Side-chain changes in a nanobody against a Haloferacales sugar phosphate isomerase/epimerase

Target: MQIAVQLYSLRNAGWSFSETIERVSAAGFSGVEFAGLPDEPPEQVENICSKNEVAAVSAHVPLSTIECEPTVIQEYQQLGVTEFVIPYLEPKAFDPDTFTVTMDRLAAANQQIEDAGGTLSYHNHEHELETIGTYTILERLLSETALSLQLDVGWATAAGCDPIELCNQYRNRLTSIHLKDVRLDETAPRGGTPVGLGEGDVALTDILQAVPVEQVIFEHDDPKDPAEALVDAGDWFRPM

Starting nanobody (both chains numbered sequentially): EVQLVESGGGLVQAGGSLRLSCVASGINIKNDNLAWYRQPPGNERDWVATIYYGGTEYADSVKGRFTVSRDNAKNTLYLQMNSLEPEDTATYYCWDLGRDIWGQGTLVTVSS

A model of the two together, with the target as the first chain:
């Protein structure tokens, strides 16, 4: 099992990139997933990661960036990133009148990333697990494209799905998981609120025992104290 | 208290330009995923543009005319609207995606 941190979790820490990677390493993580290119030049980013024995395992890149800014992909590849992940599409992208256009865009982006030697995955939120007819949006997306899946177990749980069942269903499409804890709340628009690992309702330990992939990525969307959240997440993983 | 407050709306002639602001207080929006939505009179709220931590995305109806940006020093999200058309008339809202927080809206009226 390889454990990494999605750097979106640390966006409000006020740290330099160097300090961020040092703290990620000190917390016991072996990798990071990018949420955007650091301000530092790629060579400096590469050196900081190497010095701290932290791998650049993946990057979240919006679909429009893949389509319009191929130099961003090249810069991530210089850092050693081989998995690119579309983090979010608006629910309206999956409406009946736009669905085919969206699938065509995803297929073209997938071809572009594969031609560059990488893997393109989709990261779900709760809305992709909504049913359209007899299938979820996610089921249709994965059946109509060749994209891989980065399963967010927190959002899957918030959608009322069993992440273990989804891992089994999509076993041959999974590249990584986001390990996210959520406190369930049926009155919340998204079904729950992200919290620190062990503070919510996600069956994290059972999921980790069942996941068919080596790459596990911690994410907390909005921690009150990013420094504490990072340390607590590292501690949560330590007995594993 | 956490708030997003939009401003800069008003009456503008077709073909004109307007810049909307969304000022955050009680939170730091640096590197947040932020969006603009609009609600035309008598219609549902519709997506306009999103600024991600690592890029931007626009609805087809506004591509090439609208630009979303942010100023981290001012903790402010912007929407620059050029070549305005009467169908751009709406109340414009900002939204912090990850925090699920909405502003109160600012009215834009485009006269023909």
């Amino acid at each position: 099992m390889q454990i990494a941190v999605q750097l979106y979790s640390l966006r409000n820490a006020g740290w330099s990139f160097s300090e961020t990677i040092e703290r990620v390493s000190a917390a016991g993580f072996s990798g990071v997933e990018f949420a955007g290119l650091p301000d530092e030049p790629p060579e400096q980013v590469e050196n900081i990661c190497s010095k701290n024995e932290v791998a650049a395992v993946s990057a979240h890149v919006p679909l429009s960036t893949i389509e319009c800014e191929p130099t961003v992909i090249q810069e991530y590849q210089q850092l050693g990133v081989t998995e690119f992940v579309i983090p979010y599409l608006e629910p309206k992208a999956f409406d009946p009148d736009t669905f085919t256009v969206t699938m065509d865009r995803l297929a073209a982006a997938n071809q572009q990333i594969e031609d560059a030697g990488g893997t393109l995955s989709y990261h779900n939120h709760e809305h992709e697990l909504e049913t359209i007819g007899t299938y979820t949006i996610l089921e249709r997306l994965l059946s109509e494209t060749a994209l891989s899946l980065q399963l967010d177990v927190g959002w899957a749980t918030a959608a009322g799905c069993d992440p273990i069942e989804l891992c089994n269903q999509y076993r041959n499409r999974l590249t990584s998981i986001h390990l996210k804890d959520v406190r369930l709340d049926e009155t919340a628009p998204r079904g729950g609120t992200p919290v620190g690992l062990g503070e919510g309702d996600v069956a994290l330990t059972d999921i980790l025992q069942a996941v068919p992939v080596e790459q596990v990525i911690f994410e907390h969307d909005d921690p009150k104290d990013p420094a504490e959240a990072l340390v607590d997440a590292g501690d949560w993983f330590r007995p594993m | 208290e956490v708030q997003l407050v939009e401003s800069g709306g008003g009456l503008v002639q077709a073909g004109g330009s307007l810049r909307l602001s969304c000022v955050a207080s009680g939170i730091n929006i640096k590197n947040d995923n932020l969006a603009w939505y609009r609600q035309p009179p008598g219609n549902e709220r519709d997506w306009v543009a999103t600024i991600y931590y690592g890029g931007t995305e626009y609805a087809d109806s506004v591509k090439g005319r609208f630009t979303v940006s942010r100023d981290n020093a001012k903790n402010t999200l912007y929407l620059q609207m050029n070549s305005l058309e009467p169908e751009d008339t709406a109340t414009y809202y900002c939204w912090d995606l990850g925090r699920d927080i909405w502003g109160q809206g600012t009215l834009v009226t485009v006269s023909s």

All structures and changes in binding described here are predicted, not measured.

(1) The first design has glutamine in place of Arg99 and phenylalanine in place of Asp100, both in CDR3. It looks like a step backward in predicted binding. No reliable pose emerges. Arg99 forms a salt bridge with target Asp222, whereas Asp100 only grazes target Pro189. Losing the bridge could explain the result, but the two changes cannot be separated.

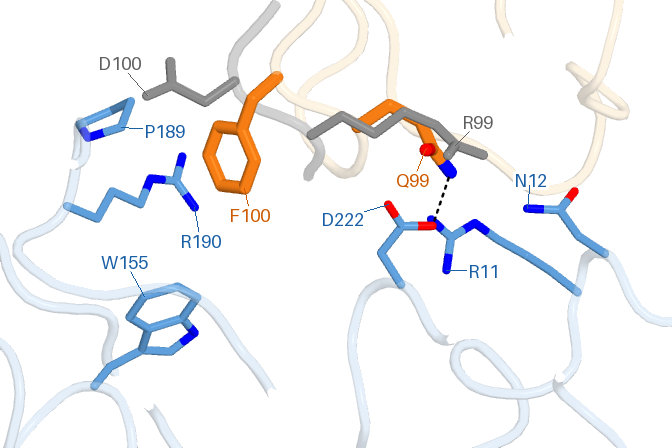
Gln99 and Phe100 near target Arg11, Pro189, Arg190 and Asp222, with old side chains gray, new ones orange and target residues blue. Only one of the repeated predictions is pictured each time, with dashes for its possible hydrogen bonds; a bond that most other predictions lack is treated as absent in the text.

(2) Asparagine goes in place of Asp32 in CDR1, and phenylalanine in place of Leu97 in CDR3. The computed verdict is reduced binding, again with an uncertain pose. Asp32 pairs with target Arg11, while Leu97 rests against target Tyr88 and hydrogen-bonds through its backbone to target Arg190. The missing charge or the bulkier ring may be responsible.

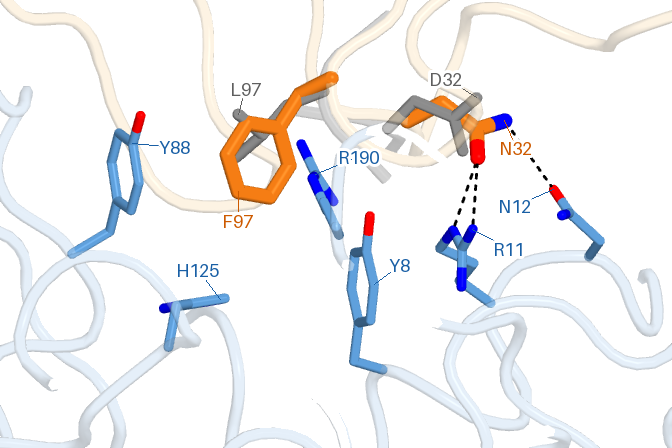
Asn32 and Phe97 with target Arg11, Tyr88 and Arg190.

(3) With glutamine in place of Asn28 in CDR1 and arginine in place of Thr56 in CDR2, the modelled interaction is about preserved. Either residue at 28 merely brushes target Asn12. Position 56 loses its backbone hydrogen bond to target Ser64, and binder Tyr52 leaves target Tyr88, apparently at little net cost. The starting sequence remains the baseline.

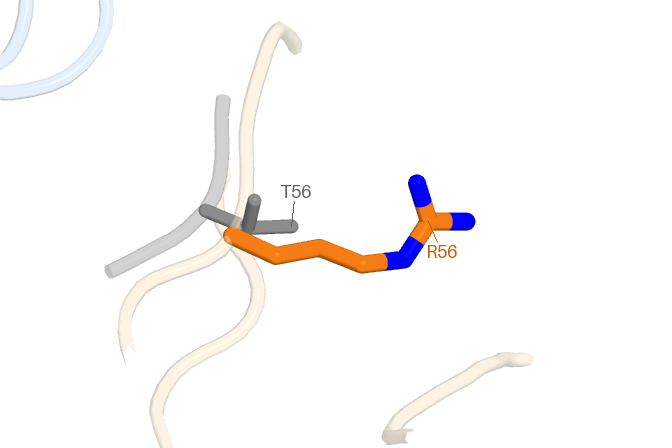
Arginine in place of Thr56, with no target residue close enough to draw.

(4) The effect of serine in place of Gly55 and aspartate in place of Thr56, both in CDR2, is predicted to be strongly favorable. Gly55 hardly reaches target Pro62 and Thr65, but the serine hydrogen-bonds to Thr65. Asp56 lacks the old backbone bond to target Ser64. Elsewhere, binder Asn31 gains a hydrogen bond to the backbone of target Arg11, while binder Leu97 loses its bond to target Arg190. The added hydroxyl is a plausible contributor, though it is not tested alone. This design becomes the baseline.

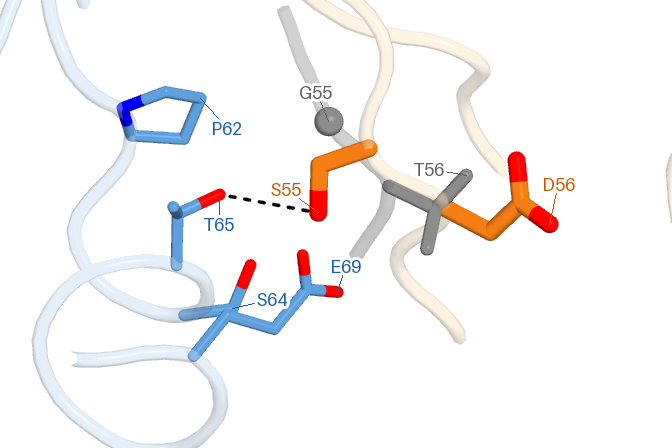
Ser55 and Asp56 with target Pro62, Ser64 and Thr65.

(5) Threonine returns in place of Asp56, and aspartate goes in place of neighboring Glu57. The predicted binding call is a gain. Position 56 stays marginal, and the shorter Asp57 gives up the glutamate's hydrogen bond and packing with target Ser64. These local contacts do not explain the gain, although binder Leu97 recovers its backbone bond to target Arg190. Both changes enter the baseline.

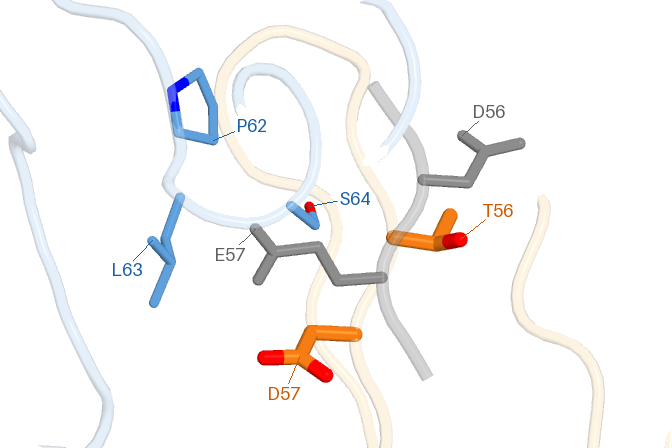
Thr56 and Asp57 with target Pro62, Leu63 and Ser64.

(6) With serine in place of Asp32, the binder is expected to bind much less tightly. It has no dependable pose. Serine is short and neutral and cannot replace the salt bridge to target Arg11. Together with the asparagine in design 2, this single change suggests that the position needs its negative charge.

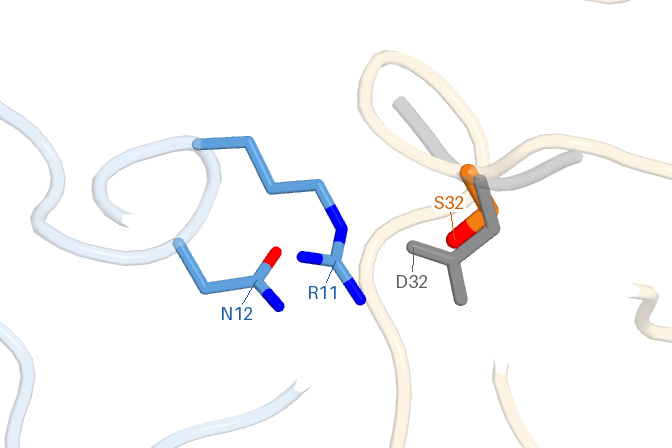
Serine in place of Asp32, with target Arg11 and Asn12.

(7) Threonine in place of Asn31, in CDR1, looks like a wash in the prediction. It still packs against target Arg11 but lacks the asparagine's hydrogen bond to that residue's backbone. A new bond between binder Arg99 and target Asn12 may compensate. The baseline keeps Asn31.

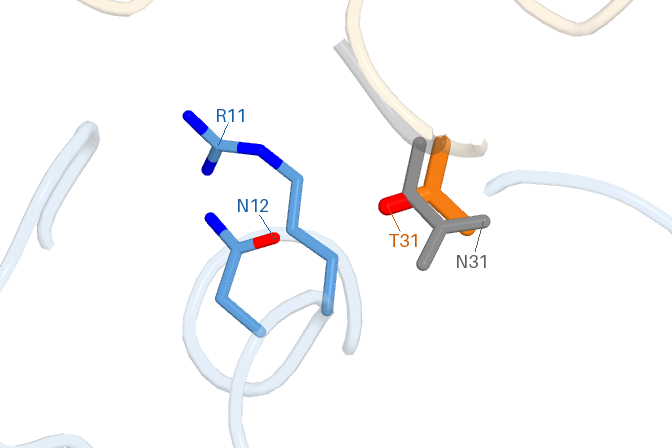
Threonine in place of Asn31, with target Arg11 and Asn12.

(8) The computed verdict on serine in place of Thr50, in CDR2, is improved binding. Thr50 hydrogen-bonds to target Glu90, whereas serine makes no lasting target contact, so the benefit is presumably indirect. Framework Glu44 gains a salt bridge to target Lys92, and binder Asp57 now bonds to and packs on target Ser64, while binder Trp47 and Tyr52 shed packing contacts. Removing a methyl group may let the binder settle differently. Ser50 joins the baseline.

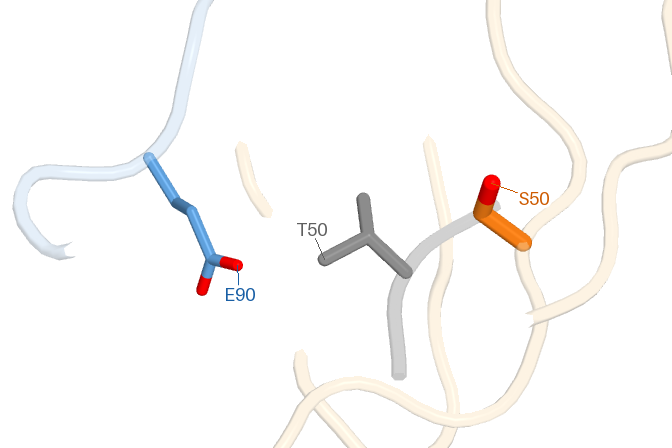
Serine in place of Thr50, with target Glu90.

(9) In the design with glycine in place of Asn31 and glutamate in place of Leu97, the modelled interaction is greatly weakened. Glycine gives up the packing and hydrogen bond at target Arg11. Glu97 gains a hydrogen bond to target His125 and a salt bridge to target Arg190, but abandons target Tyr88 and lies near the like charge of target Asp221. The bridges from binder Asp100 to target Arg190 and binder Glu44 to target Lys92 also disappear. The new polar contacts seem not to repay these losses, though neither change can be singled out.

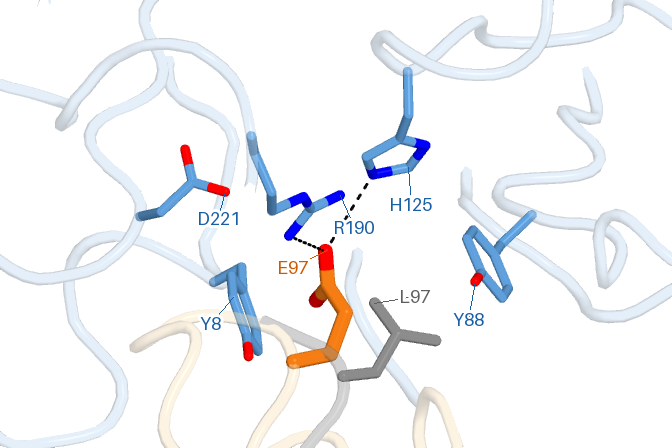
Glutamate in place of Leu97, with target Tyr88, His125, Arg190 and Asp221.

(10) The predicted effect of lysine in place of Arg99 is roughly neutral. Lysine keeps the packing and salt bridge with target Asp222, remains close to the like-charged target Arg11, and adds a hydrogen bond to target Asn12. Either positive side chain appears to serve, and the baseline retains arginine.

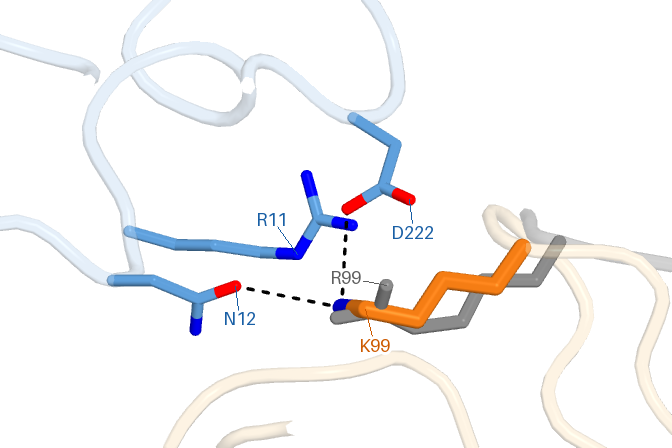
Lysine in place of Arg99, with target Arg11, Asn12 and Asp222.

(11) For phenylalanine in place of Asp100, this time alone, the predicted binding call is a large loss. In the current baseline, Asp100 packs on target Arg190 and forms a salt bridge with it. The ring packs on target Trp155 and Arg190 but supplies no charge. Binder Leu97 also loses its bond to Arg190, and binder Trp95 leaves target Tyr88, suggesting that the bulk disturbs CDR3.

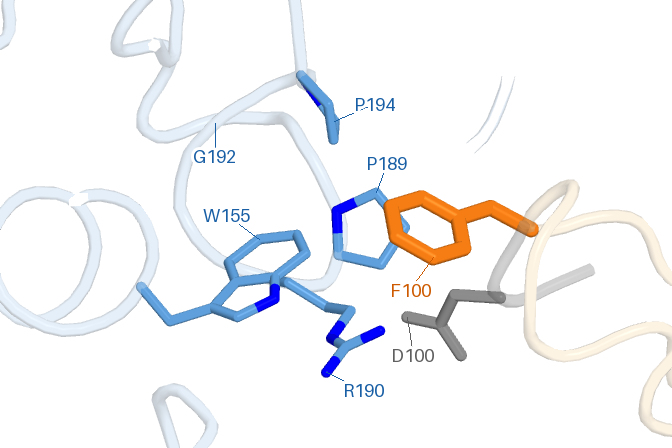
Phenylalanine in place of Asp100, with target Trp155, Pro189 and Arg190.

(12) With threonine in place of Asp100, the binder is expected to bind less tightly. Packing on target Arg190 survives without the salt bridge. Binder Ser55, Asp57 and Glu44 lose polar contacts, while binder Trp47 and Tyr52 gain contacts at target Glu90. Both neutral replacements at position 100 fall short, which points to a preference for the acid.

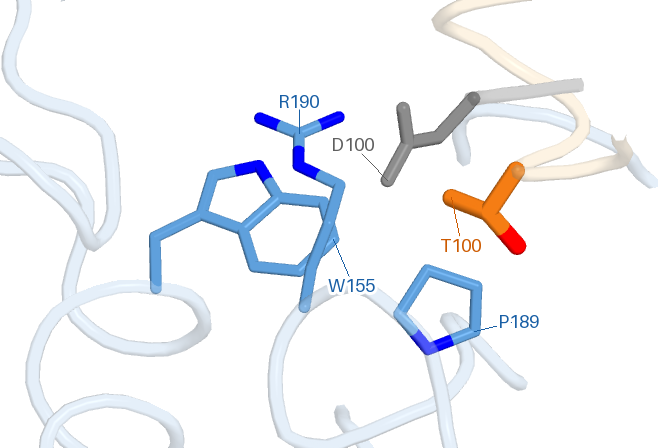
Threonine in place of Asp100, with target Trp155, Pro189 and Arg190.

(13) Serine in place of Asp32, combined with valine in place of Tyr53 in CDR2, looks like a long step backward in predicted binding. The pose is unresolved. Tyr53 lies against target Ala35, His60, Pro62 and Pro87, a patch that valine is probably too small to cover. However, Ser32 alone already gives a large predicted loss in design 6, so the valine's share is unknown.

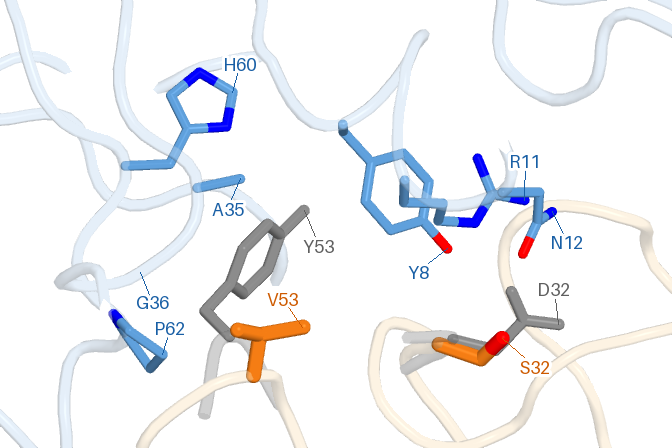
Val53 and Ser32 with target Arg11, Ala35, His60 and Pro62.

(14) The computed verdict on threonine in place of Asn33, in CDR1, and phenylalanine in place of Tyr53 is sharply reduced binding. Position 33 only skims target Tyr8 before and after. Phe53 keeps target Ala35 and Pro62 and picks up Tyr8, but loses His60 and Pro87. The salt bridge from binder Asp100 to target Arg190 also goes. The tyrosine hydroxyl may help seat the ring, but Thr33 could equally be the cause.

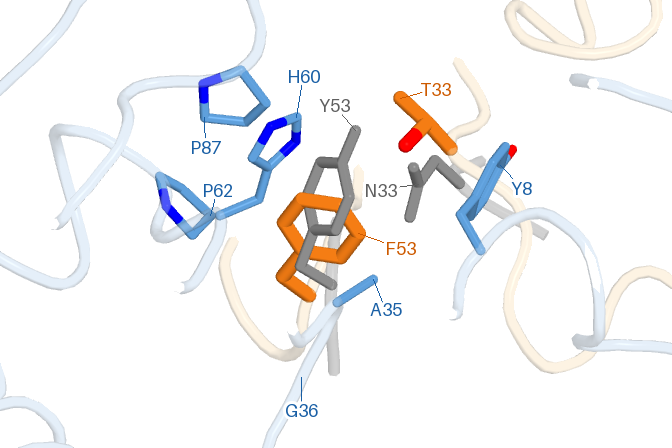
Phe53 and Thr33 with target Tyr8, Ala35, His60, Pro62 and Pro87.

(15) In the design with threonine in place of Gly98, in CDR3, the modelled interaction is strengthened. Glycine scarcely meets target Tyr8 and Asp221, whereas threonine packs on both and hydrogen-bonds to Tyr8. CDR1 also gains hydrogen bonds, from Lys30 and Asn31 to target Asn12 and from the Asn33 backbone to target Tyr8. A small polar side chain seems to fill unused space, and Thr98 is kept.

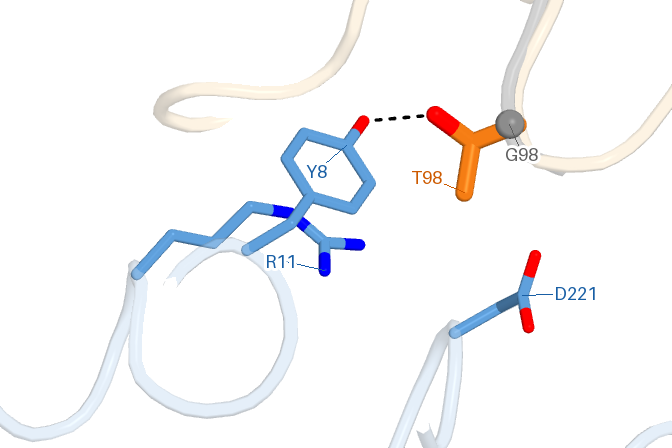
Threonine in place of Gly98, with target Tyr8, Arg11 and Asp221.

Design 15 is the best overall, with a confidently modelled interface and far better predicted binding than the start. It carries Ser50, Ser55, Asp57 and Thr98.

Final sequence: EVQLVESGGGLVQAGGSLRLSCVASGINIKNDNLAWYRQPPGNERDWVASIYYGSTDYADSVKGRFTVSRDNAKNTLYLQMNSLEPEDTATYYCWDLTRDIWGQGTLVTVSS

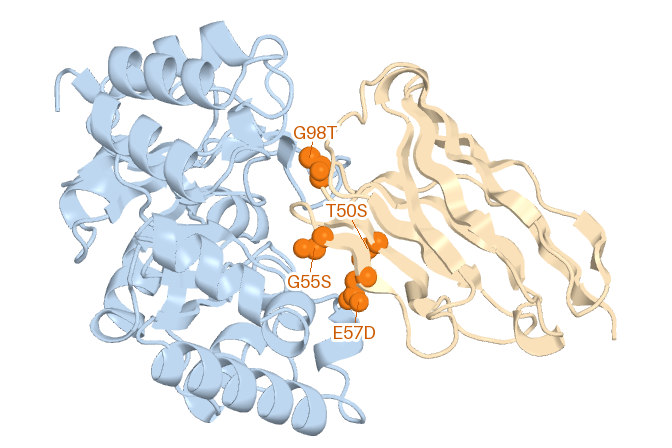
The final complex, with the target pale blue, the binder pale orange and side chains that differ from the start as orange spheres.

Against this target, the predictions favor well-placed charges: aspartate at binder position 32 for target Arg11, and arginine or lysine at 99 for target Asp222. They also favor aspartate at 100 beside target Arg190, although the final model shows packing there rather than a salt bridge, with the like-charged target Glu126 nearby. In the framework, Glu44 and Asp46 pair with target Lys92, and Tyr37 bonds to target Glu90.

Small hydroxyl side chains suit position 98, against target Tyr8, and probably 55, against target Thr65. Serine is preferred to threonine at 50, while 56 appears tolerant. Binder Tyr53, on the patch around target Pro62, and Leu97, on target Tyr88, are best retained, though both are only ever replaced alongside another change. The predictions argue most clearly against removing the charge at 32 or 100, and especially against serine at the former or a bulky ring at the latter.